The target is UPF0225 protein CTY14_00040, from Nitrosomonadales. The site considered here is a patch of helices and loops where leucine and alanine side chains lie beside exposed backbone groups and several polar residues.

Target sequence: MSECPCGSGNAYQACCEQYHLGIAAPNAEALMRSRYSAYVLKLEAYLLTTWHPDTRPADLNLNQDPIKWLGLQVKKYKKIDENHAVVEFVARYKHADNLSGRAERLHETSQFERIHANWYYLNGDHQ

The starting design is a 64-residue minibinder that faces the site with its first and third helices.

Starting binder sequence: NLYSLLRYLMIKALLAFFENYSEEEVKKMKEEVKKLPKDEFFKIDFSMAYQTWLVYVEEAKKNQ

The predicted pose of the binder on its target:
Amino acid sequence: MSECPCGSGNAYQACCEQYHLGIAAPNAEALMRSRYSAYVLKLEAYLLTTWHPDTRPADLNLNQDPIKWLGLQVKKYKKIDENHAVVEFVARYKHADNLSGRAERLHETSQFERIHANWYYLNGDHQ
Amino acid sequence: NLYSLLRYLMIKALLAFFENYSEEEVKKMKEEVKKLPKDEFFKIDFSMAYQTWLVYVEEAKKNQ
């Protein structure tokens, strides 16, 4: 069994797979973890369908500038109200053509909105 | 919710269906689905199934 890329310690099939197969994430933290896993696994359709319609890009082209993801640490989760939440996380990565260098950090505070029982990624502030 | 469950069942069914075909055959199915004139929900669910299926195909190749 392969471990889930999100770093939960669970097998992928017992963690993020259900969300990638269409089950709605129960909260913004679960959505954020499943979206990180989707970046690792190159699940572009999942990322676009869980992106808030107001901020959704036309495409992602995940294979054009490949990133090697090295791990995720969720720092904080705050539910603002029933339909708004914030997740702060650090993801580490290397660019695929420079694997000998020091790992880089993506430190983001991401905003999420719930629309009709489904959570969506709205945007993020980089730090 | 019911929509989420219906999507899950559709995507699981597509994954099971893909197991009966070669990688090239499934890729051809992907191209035929793109041609459908009015079925954006099926096209989305097919894309999710196809991309998830490719994860498992590539993992199987690594473990040979």

Nothing here has been tested at the bench: every structure and every effect on binding is a model's prediction. Each mutant is made by substituting binder residues in the running best, initially the starting design, and is compared with it.

## Mutant 1: I11V and I44L

Here is the call for I11V with I44L: predicted binding is sharply down. Binder Ile11 in helix 1 rests against target Leu21, while Ile44 in helix 3 only grazes target Thr49. The mutant cannot be placed reliably, so its contacts are unknown. Valine's shorter reach may loosen the hydrophobic contact, but the loss of β-branching at position 44 could also matter.

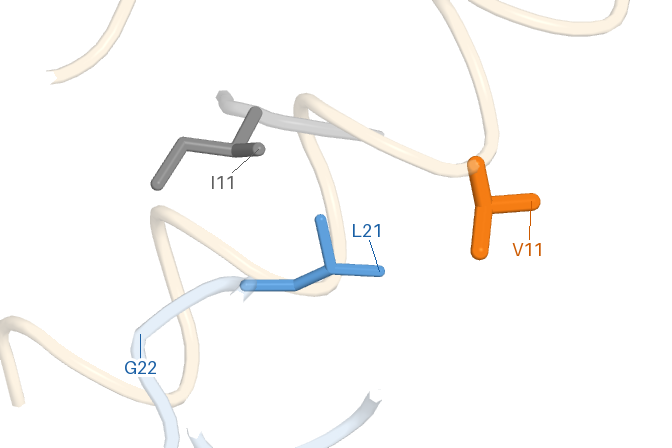
I11V overlaid on the earlier pose near target Leu21 and Gly22, with the old side chain gray, the new one orange and target residues blue. In every panel, a dashed line is a polar contact in that particular model; the text follows the consensus of the predictions, so the two can differ.

## Mutant 2: Q51H

Per the model, Q51H probably impairs recognition of the target severely. Binder Gln51 in helix 3 lies against target Leu43 and Ala45 and hydrogen-bonds to the backbone of Glu44 and Ala45. No dependable pose emerges with histidine. Backbone partners demand precise geometry, which a rigid ring may be unable to supply.

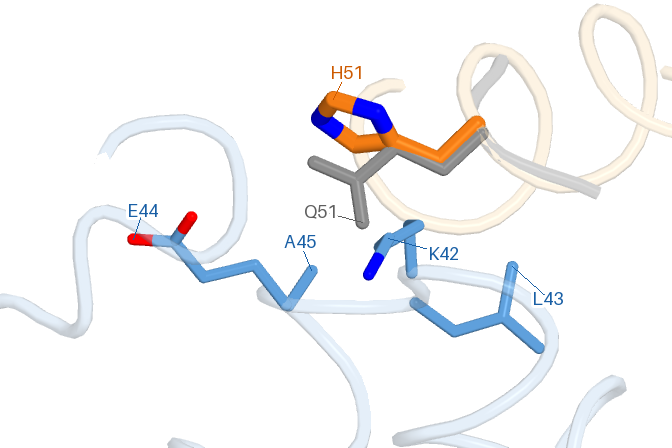
Q51H overlaid on the earlier pose beside target Leu43, Glu44 and Ala45.

## Mutant 3: V55I and Y56F

Between the running best and the V55I/Y56F mutant, the better predicted binder is the running best, by far. In helix 3, binder Val55 touches target Leu41, and Tyr56 leans on target Tyr12 while hydrogen-bonding to Glu17. Phenylalanine lacks the hydroxyl for that bond, and isoleucine adds bulk. Either might explain why the mutant has no convincing placement.

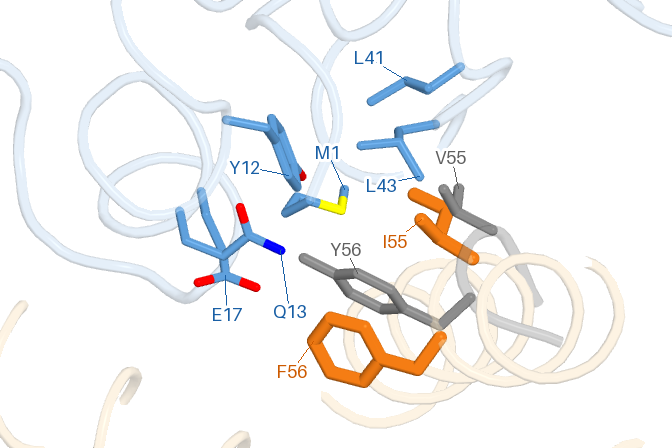
V55I and Y56F with target Tyr12, Glu17 and Leu41.

## Mutant 4: M48E

The call for M48E is that predicted binding falls steeply. Binder Met48 in helix 3 covers target Ala45, and with glutamate the model finds no trustworthy arrangement. Burying a carboxylate against a nonpolar surface strips away its water with little in return, a likely reason for the drop.

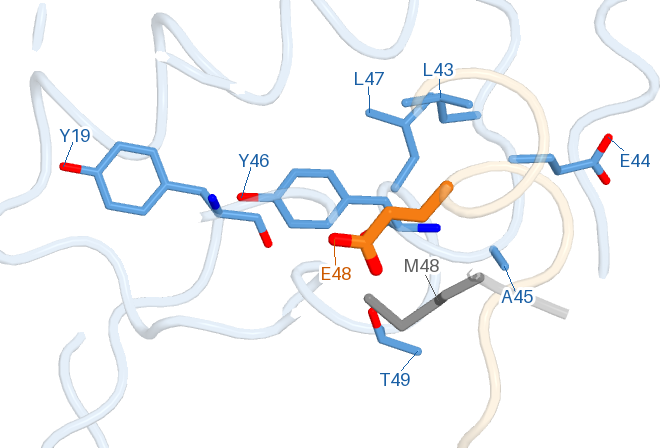
M48E overlaid on the earlier pose near target Ala45, Tyr46 and Thr49.

## Mutant 5: S4Y and Y8R

According to the model, S4Y with Y8R probably impairs recognition. In helix 1, binder Ser4 hydrogen-bonds to the backbone of target Gly22 and Ala24, whereas Tyr4 touches and bonds to target Asn118. Binder Tyr8 lies over target Leu21 and Ile23; Arg8 reaches Gly22 and Ile23 but leaves Leu21. Binder Tyr56 also parts from target Tyr12. Losing aromatic cover on the leucine is one plausible cost.

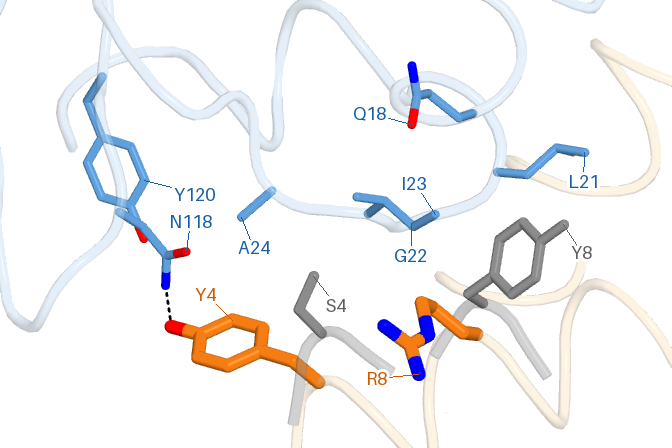
S4Y and Y8R with target Leu21, Gly22, Ile23, Ala24 and Asn118.

## Mutant 6: M48N and V55K

Of the running best and the M48N/V55K mutant, the running best is expected to bind much better. Binder Met48 and Val55 present nonpolar surfaces to target Ala45 and Leu41. An amide and a charged amine seem poor matches for those partners, but the mutant's pose is too uncertain to show which matters more.

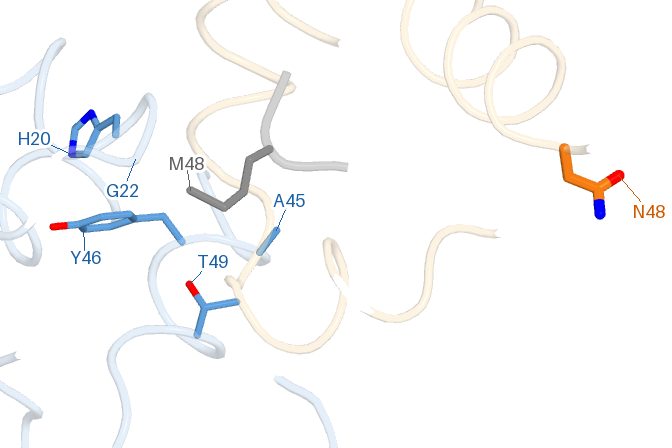
M48N overlaid on the earlier pose near target Ala45, Tyr46 and Thr49.

## Mutant 7: Y21F and Q51E

For Y21F with Q51E, the call is that predicted binding is up. Binder position 21, in a loop, has no lasting target contact with either ring. Glu51 retains glutamine's backbone hydrogen bonds and its contacts with target Leu43 and Ala45, and now also nestles against Glu44. Binder Tyr56 loses touch with target Tyr12.

A carboxylate is a strong acceptor for backbone NH groups, which may explain the gain, though Y21F could contribute indirectly. Both substitutions enter the running best.

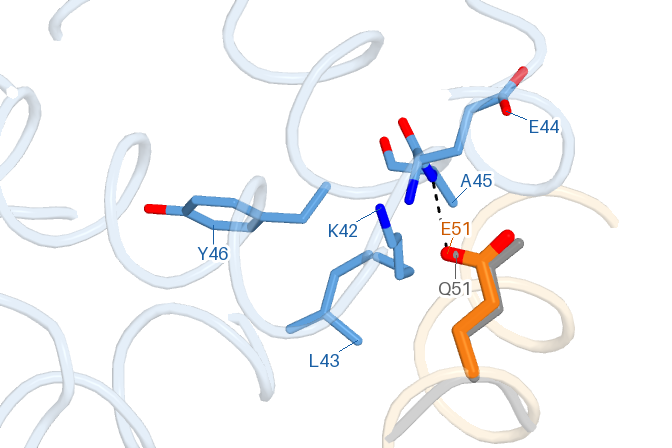
Q51E beside target Leu43, Glu44 and Ala45.

## Mutant 8: E40S

Per the model, E40S probably enhances recognition of the target. Neither glutamate nor serine at this binder loop position holds a contact with the target, and binder Leu15 loses its contact with target Leu21. The contacts do not explain the gain. E40S is carried forward.

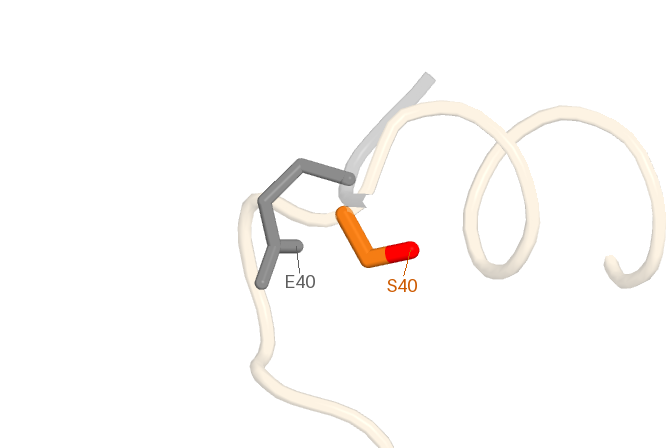
E40S, with no target residue near enough to be drawn.

## Mutant 9: M48N and V55A

Set against the M48N/V55A mutant, the running best is by far the better predicted binder. Binder Met48 now spans target Ala45, Tyr46 and Thr49; Asn48 trades this for a hydrogen bond to the Tyr46 backbone. Ala55 still reaches target Leu41, with a smaller side chain.

Binder Lys12 and Leu15 gain contact with target Leu21, and binder Tyr56 with target Met1, while binder Asn1 loses its bond to target Asn118. These additions apparently cannot offset the reduced nonpolar bulk on helix 3.

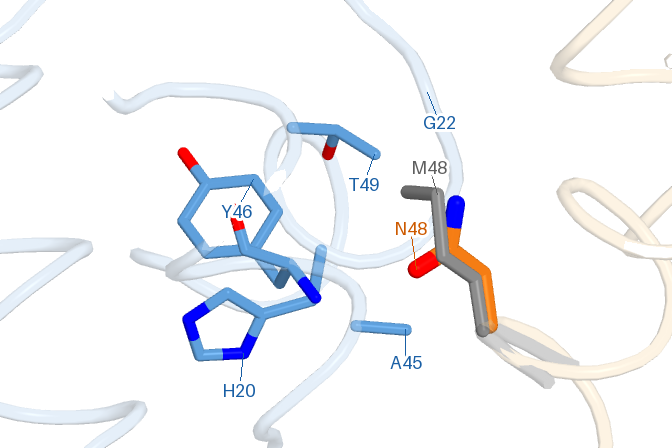
M48N with target Ala45, Tyr46 and Thr49.

## Mutant 10: S4N and E51D

Here is the call for S4N with E51D: predicted binding is about flat. Binder Asn4 bonds to target Asn118 instead of the Gly22 and Ala24 backbone, and binder Asn1 gives up its bond to Asn118. The shorter Asp51 keeps side-chain packing only with target Leu43, yet preserves the backbone bonds to Glu44 and Ala45. This suggests those bonds matter more than the surrounding packing. Neither substitution is kept.

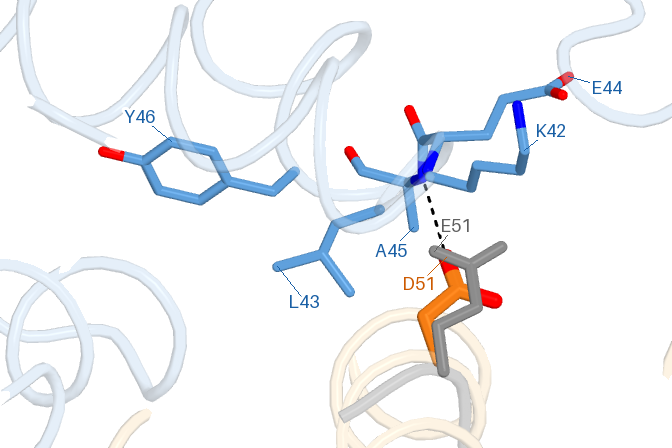
E51D beside target Leu43, Glu44 and Ala45.

## Mutant 11: M48T and E51W

In the model's view, M48T with E51W probably impairs recognition greatly. Threonine lacks the reach of binder Met48 across target Ala45, Tyr46 and Thr49, and tryptophan cannot accept hydrogen bonds as Glu51 does. No reliable complex is found, and either change could be responsible.

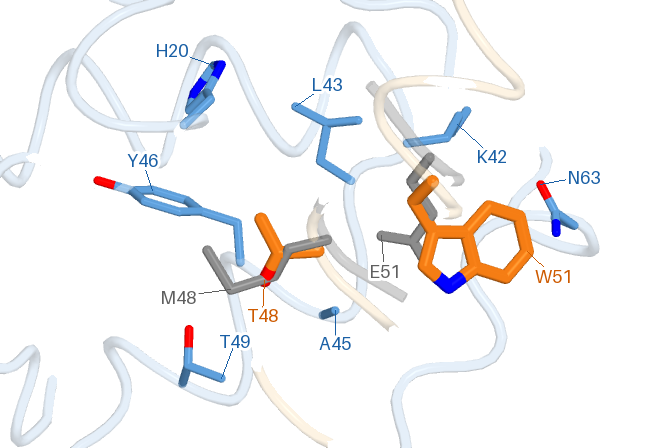
E51W and M48T with target Leu43, Ala45, Tyr46 and Thr49.

## Mutant 12: T52N

Of the running best and the T52N mutant, neither is clearly the better predicted binder. Binder Thr52 in helix 3 touches target Leu21. Asn52 keeps that contact, meets target His20 and hydrogen-bonds to its backbone. The new bond may merely repay the cost of removing water from the amide. Thr52 stays.

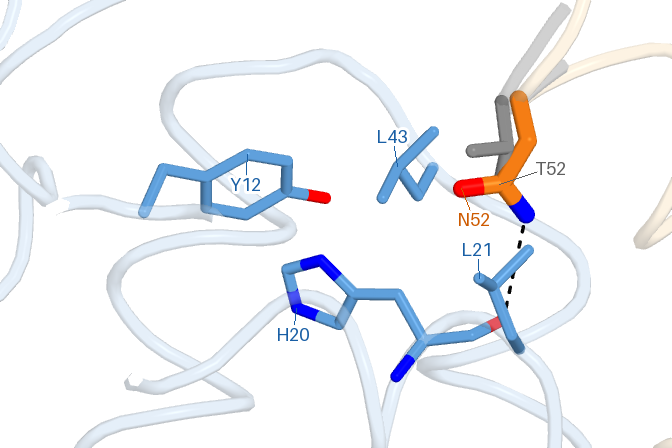
T52N with target His20, Leu21 and Leu43.

## Mutant 13: F21K and M48N

The call for F21K with M48N is that predicted binding is down. Binder position 21 still has no stable target contact. Asn48 touches target Ala45 and bonds to the Tyr46 backbone, but lacks methionine's packing against Tyr46 and Thr49.

Binder Ser4 switches from the target's Gly22 and Ala24 backbone to Asn118, binder Arg7 leaves target Gly22, and binder Asn1 meets target Ala117. Reduced coverage at position 48 again fits the decline, although an indirect effect of F21K remains possible.

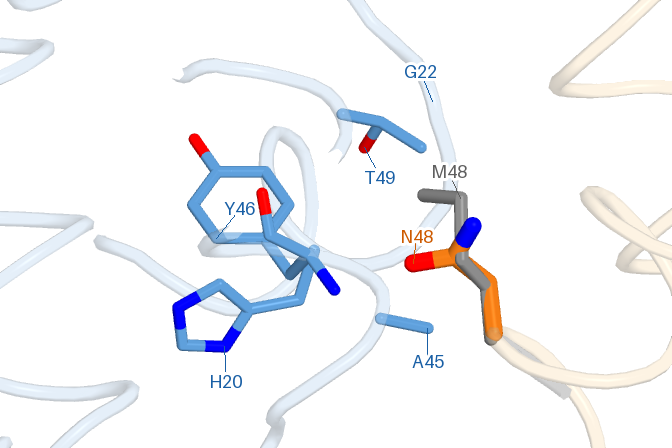
M48N near target Ala45, Tyr46 and Thr49.

## Mutant 14: S47E and M48F

Per the model, S47E with M48F probably leaves recognition intact. Binder position 47 in helix 3 only brushes target Ala45, before and after. Phe48 covers target Ala45, Tyr46 and Thr49 as methionine does, and adds Gly22, so another large hydrophobic residue seems acceptable here.

Binder Ser4 swaps its backbone bonds for contact with target Ile23 and Ala24, binder Leu15 regains target Leu21, and binder Asn1 loses its bond to target Asn118. The running best is unchanged.

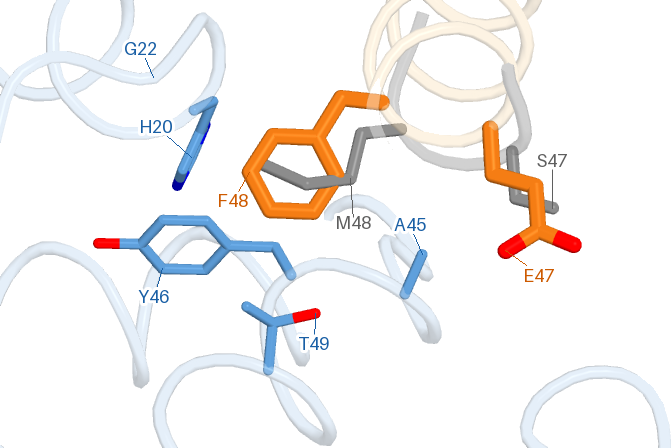
M48F and S47E with target Gly22, Ala45, Tyr46 and Thr49.

## Mutant 15: E51Y and Y56D

Between the running best and the E51Y/Y56D mutant, the prediction strongly favors the running best. A bulky ring replaces binder Glu51 at the target's Glu44 and Ala45 backbone. Aspartate replaces binder Tyr56, the hydrogen-bond donor to target Glu17, and could repel that acid. Both changes look costly, but with no credible pose this remains inference.

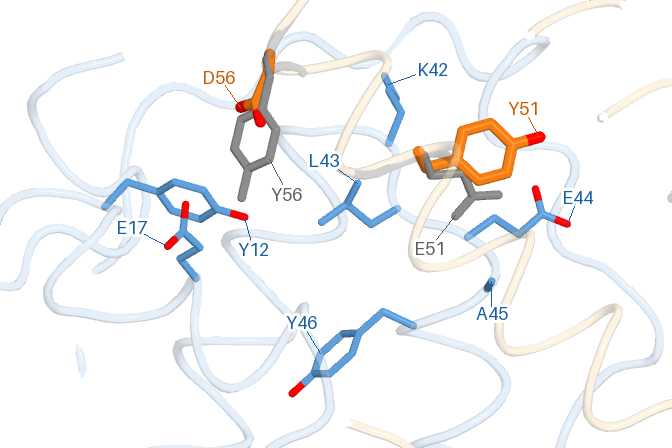
E51Y and Y56D overlaid on the earlier pose with target Glu17, Glu44 and Ala45.

## Mutant 16: I44M and E51P

For I44M with E51P, the call is that predicted binding is far down. Binder Met44 loses isoleucine's faint contact with target Thr49. Pro51 only skims target Leu43, forms none of glutamate's hydrogen bonds and may distort helix 3.

The binder shifts position. Its Tyr8 meets target Gln18, and its Lys12 touches target Leu21 and forms a salt bridge with Glu17, while binder Asn1 and Ser4 lose their hydrogen bonds. The new contacts seem a poor substitute for the anchor at position 51.

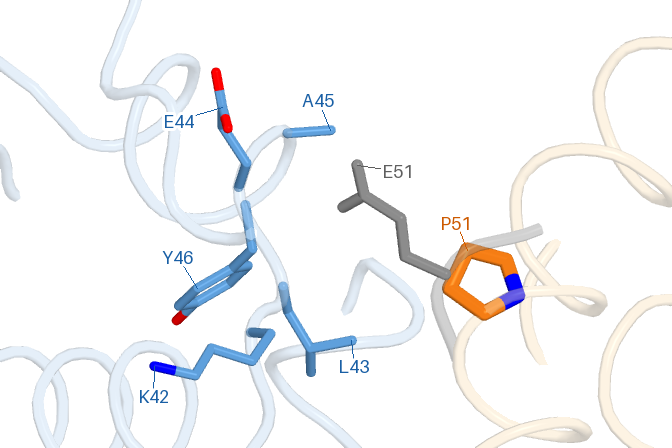
E51P beside target Leu43, Glu44 and Ala45.

## Mutant 17: E59D

By the model's estimate, E59D probably leaves recognition intact. Binder Glu59 in helix 3 touches target Met1 and hydrogen-bonds to its backbone, while the shorter aspartate holds no contact. Chain ends are often mobile, so this interaction may be worth little. Glu59 is retained.

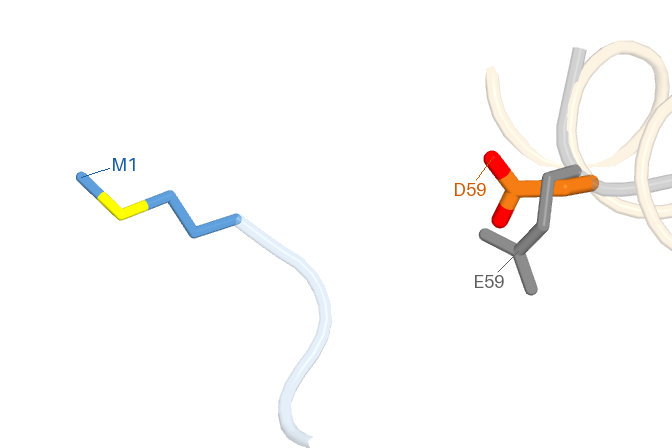
E59D near target Met1.

## Mutant 18: D45S and T52V

Of the running best and the D45S/T52V mutant, the better predicted binder is the mutant. Binder position 45 in helix 3 has no persistent target contact either way. Val52 replaces threonine's hydroxyl with a methyl group and touches target Leu43 as well as Leu21. Binder Ser4 moves from the target's Gly22 and Ala24 backbone to Asn118, and binder Arg7 leaves target Gly22.

A nonpolar side chain bridging the leucines plausibly helps, though its effect cannot be separated from that of D45S. Both substitutions are kept.

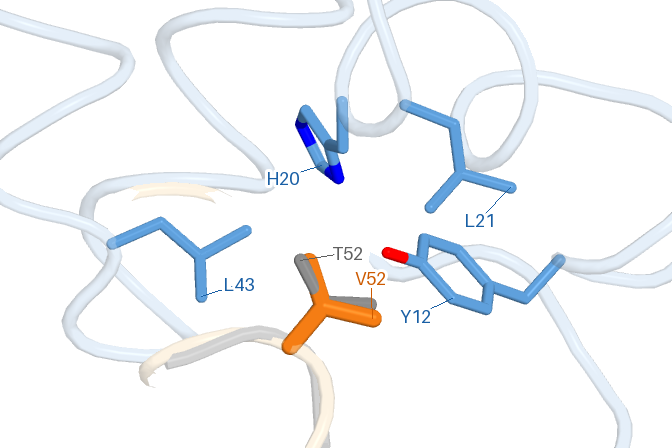
T52V with target His20, Leu21 and Leu43.

## What the target asks of a binder

The best design overall carries Y21F, E40S, D45S, Q51E and T52V. It is predicted to bind far better than the start, with a confidently modelled interface.

Final binder sequence: NLYSLLRYLMIKALLAFFENFSEEEVKKMKEEVKKLPKDSFFKISFSMAYEVWLVYVEEAKKNQ

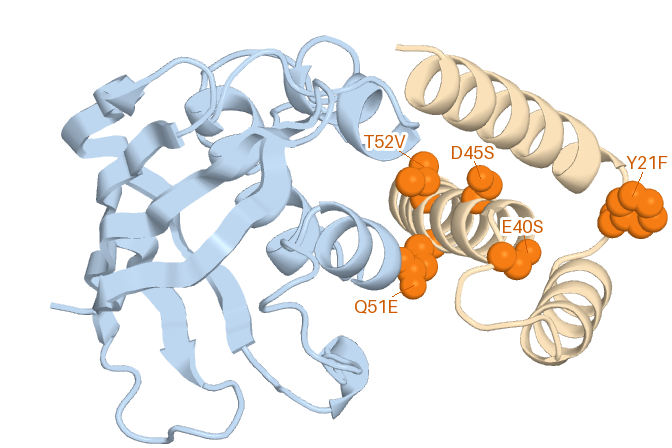
The whole final complex, with the target pale blue, the binder pale orange and side chains that differ from the start as orange spheres.

The predictions favor a compact hydrogen-bond acceptor at binder position 51, facing the backbone of target Glu44 and Ala45. Glutamate is the choice in the best design, and aspartate appears tolerated. Every mutant with a ring there, aromatic or proline, fares far worse, though only histidine is tried alone.

Around this anchor they favor nonpolar cover: methionine or phenylalanine at binder position 48 over target Ala45 and Thr49, valine at 52 between target Leu21 and Leu43, and valine at 55 against target Leu41. Binder Tyr8 and Ile11 also cover target Leu21, and binder Tyr56 bonds to target Glu17. Evidence for keeping positions 8, 11, 55 and 56 comes only from paired substitutions.

The edges appear more forgiving, since binder Ser4 can change partners and Glu59 can lose its contact. Serine at binder position 40 is favored for reasons the contacts leave open. Above all, the predictions argue against acidic or small polar residues at 48, against rings at 51, and against assuming that an extra hydrogen bond means tighter binding.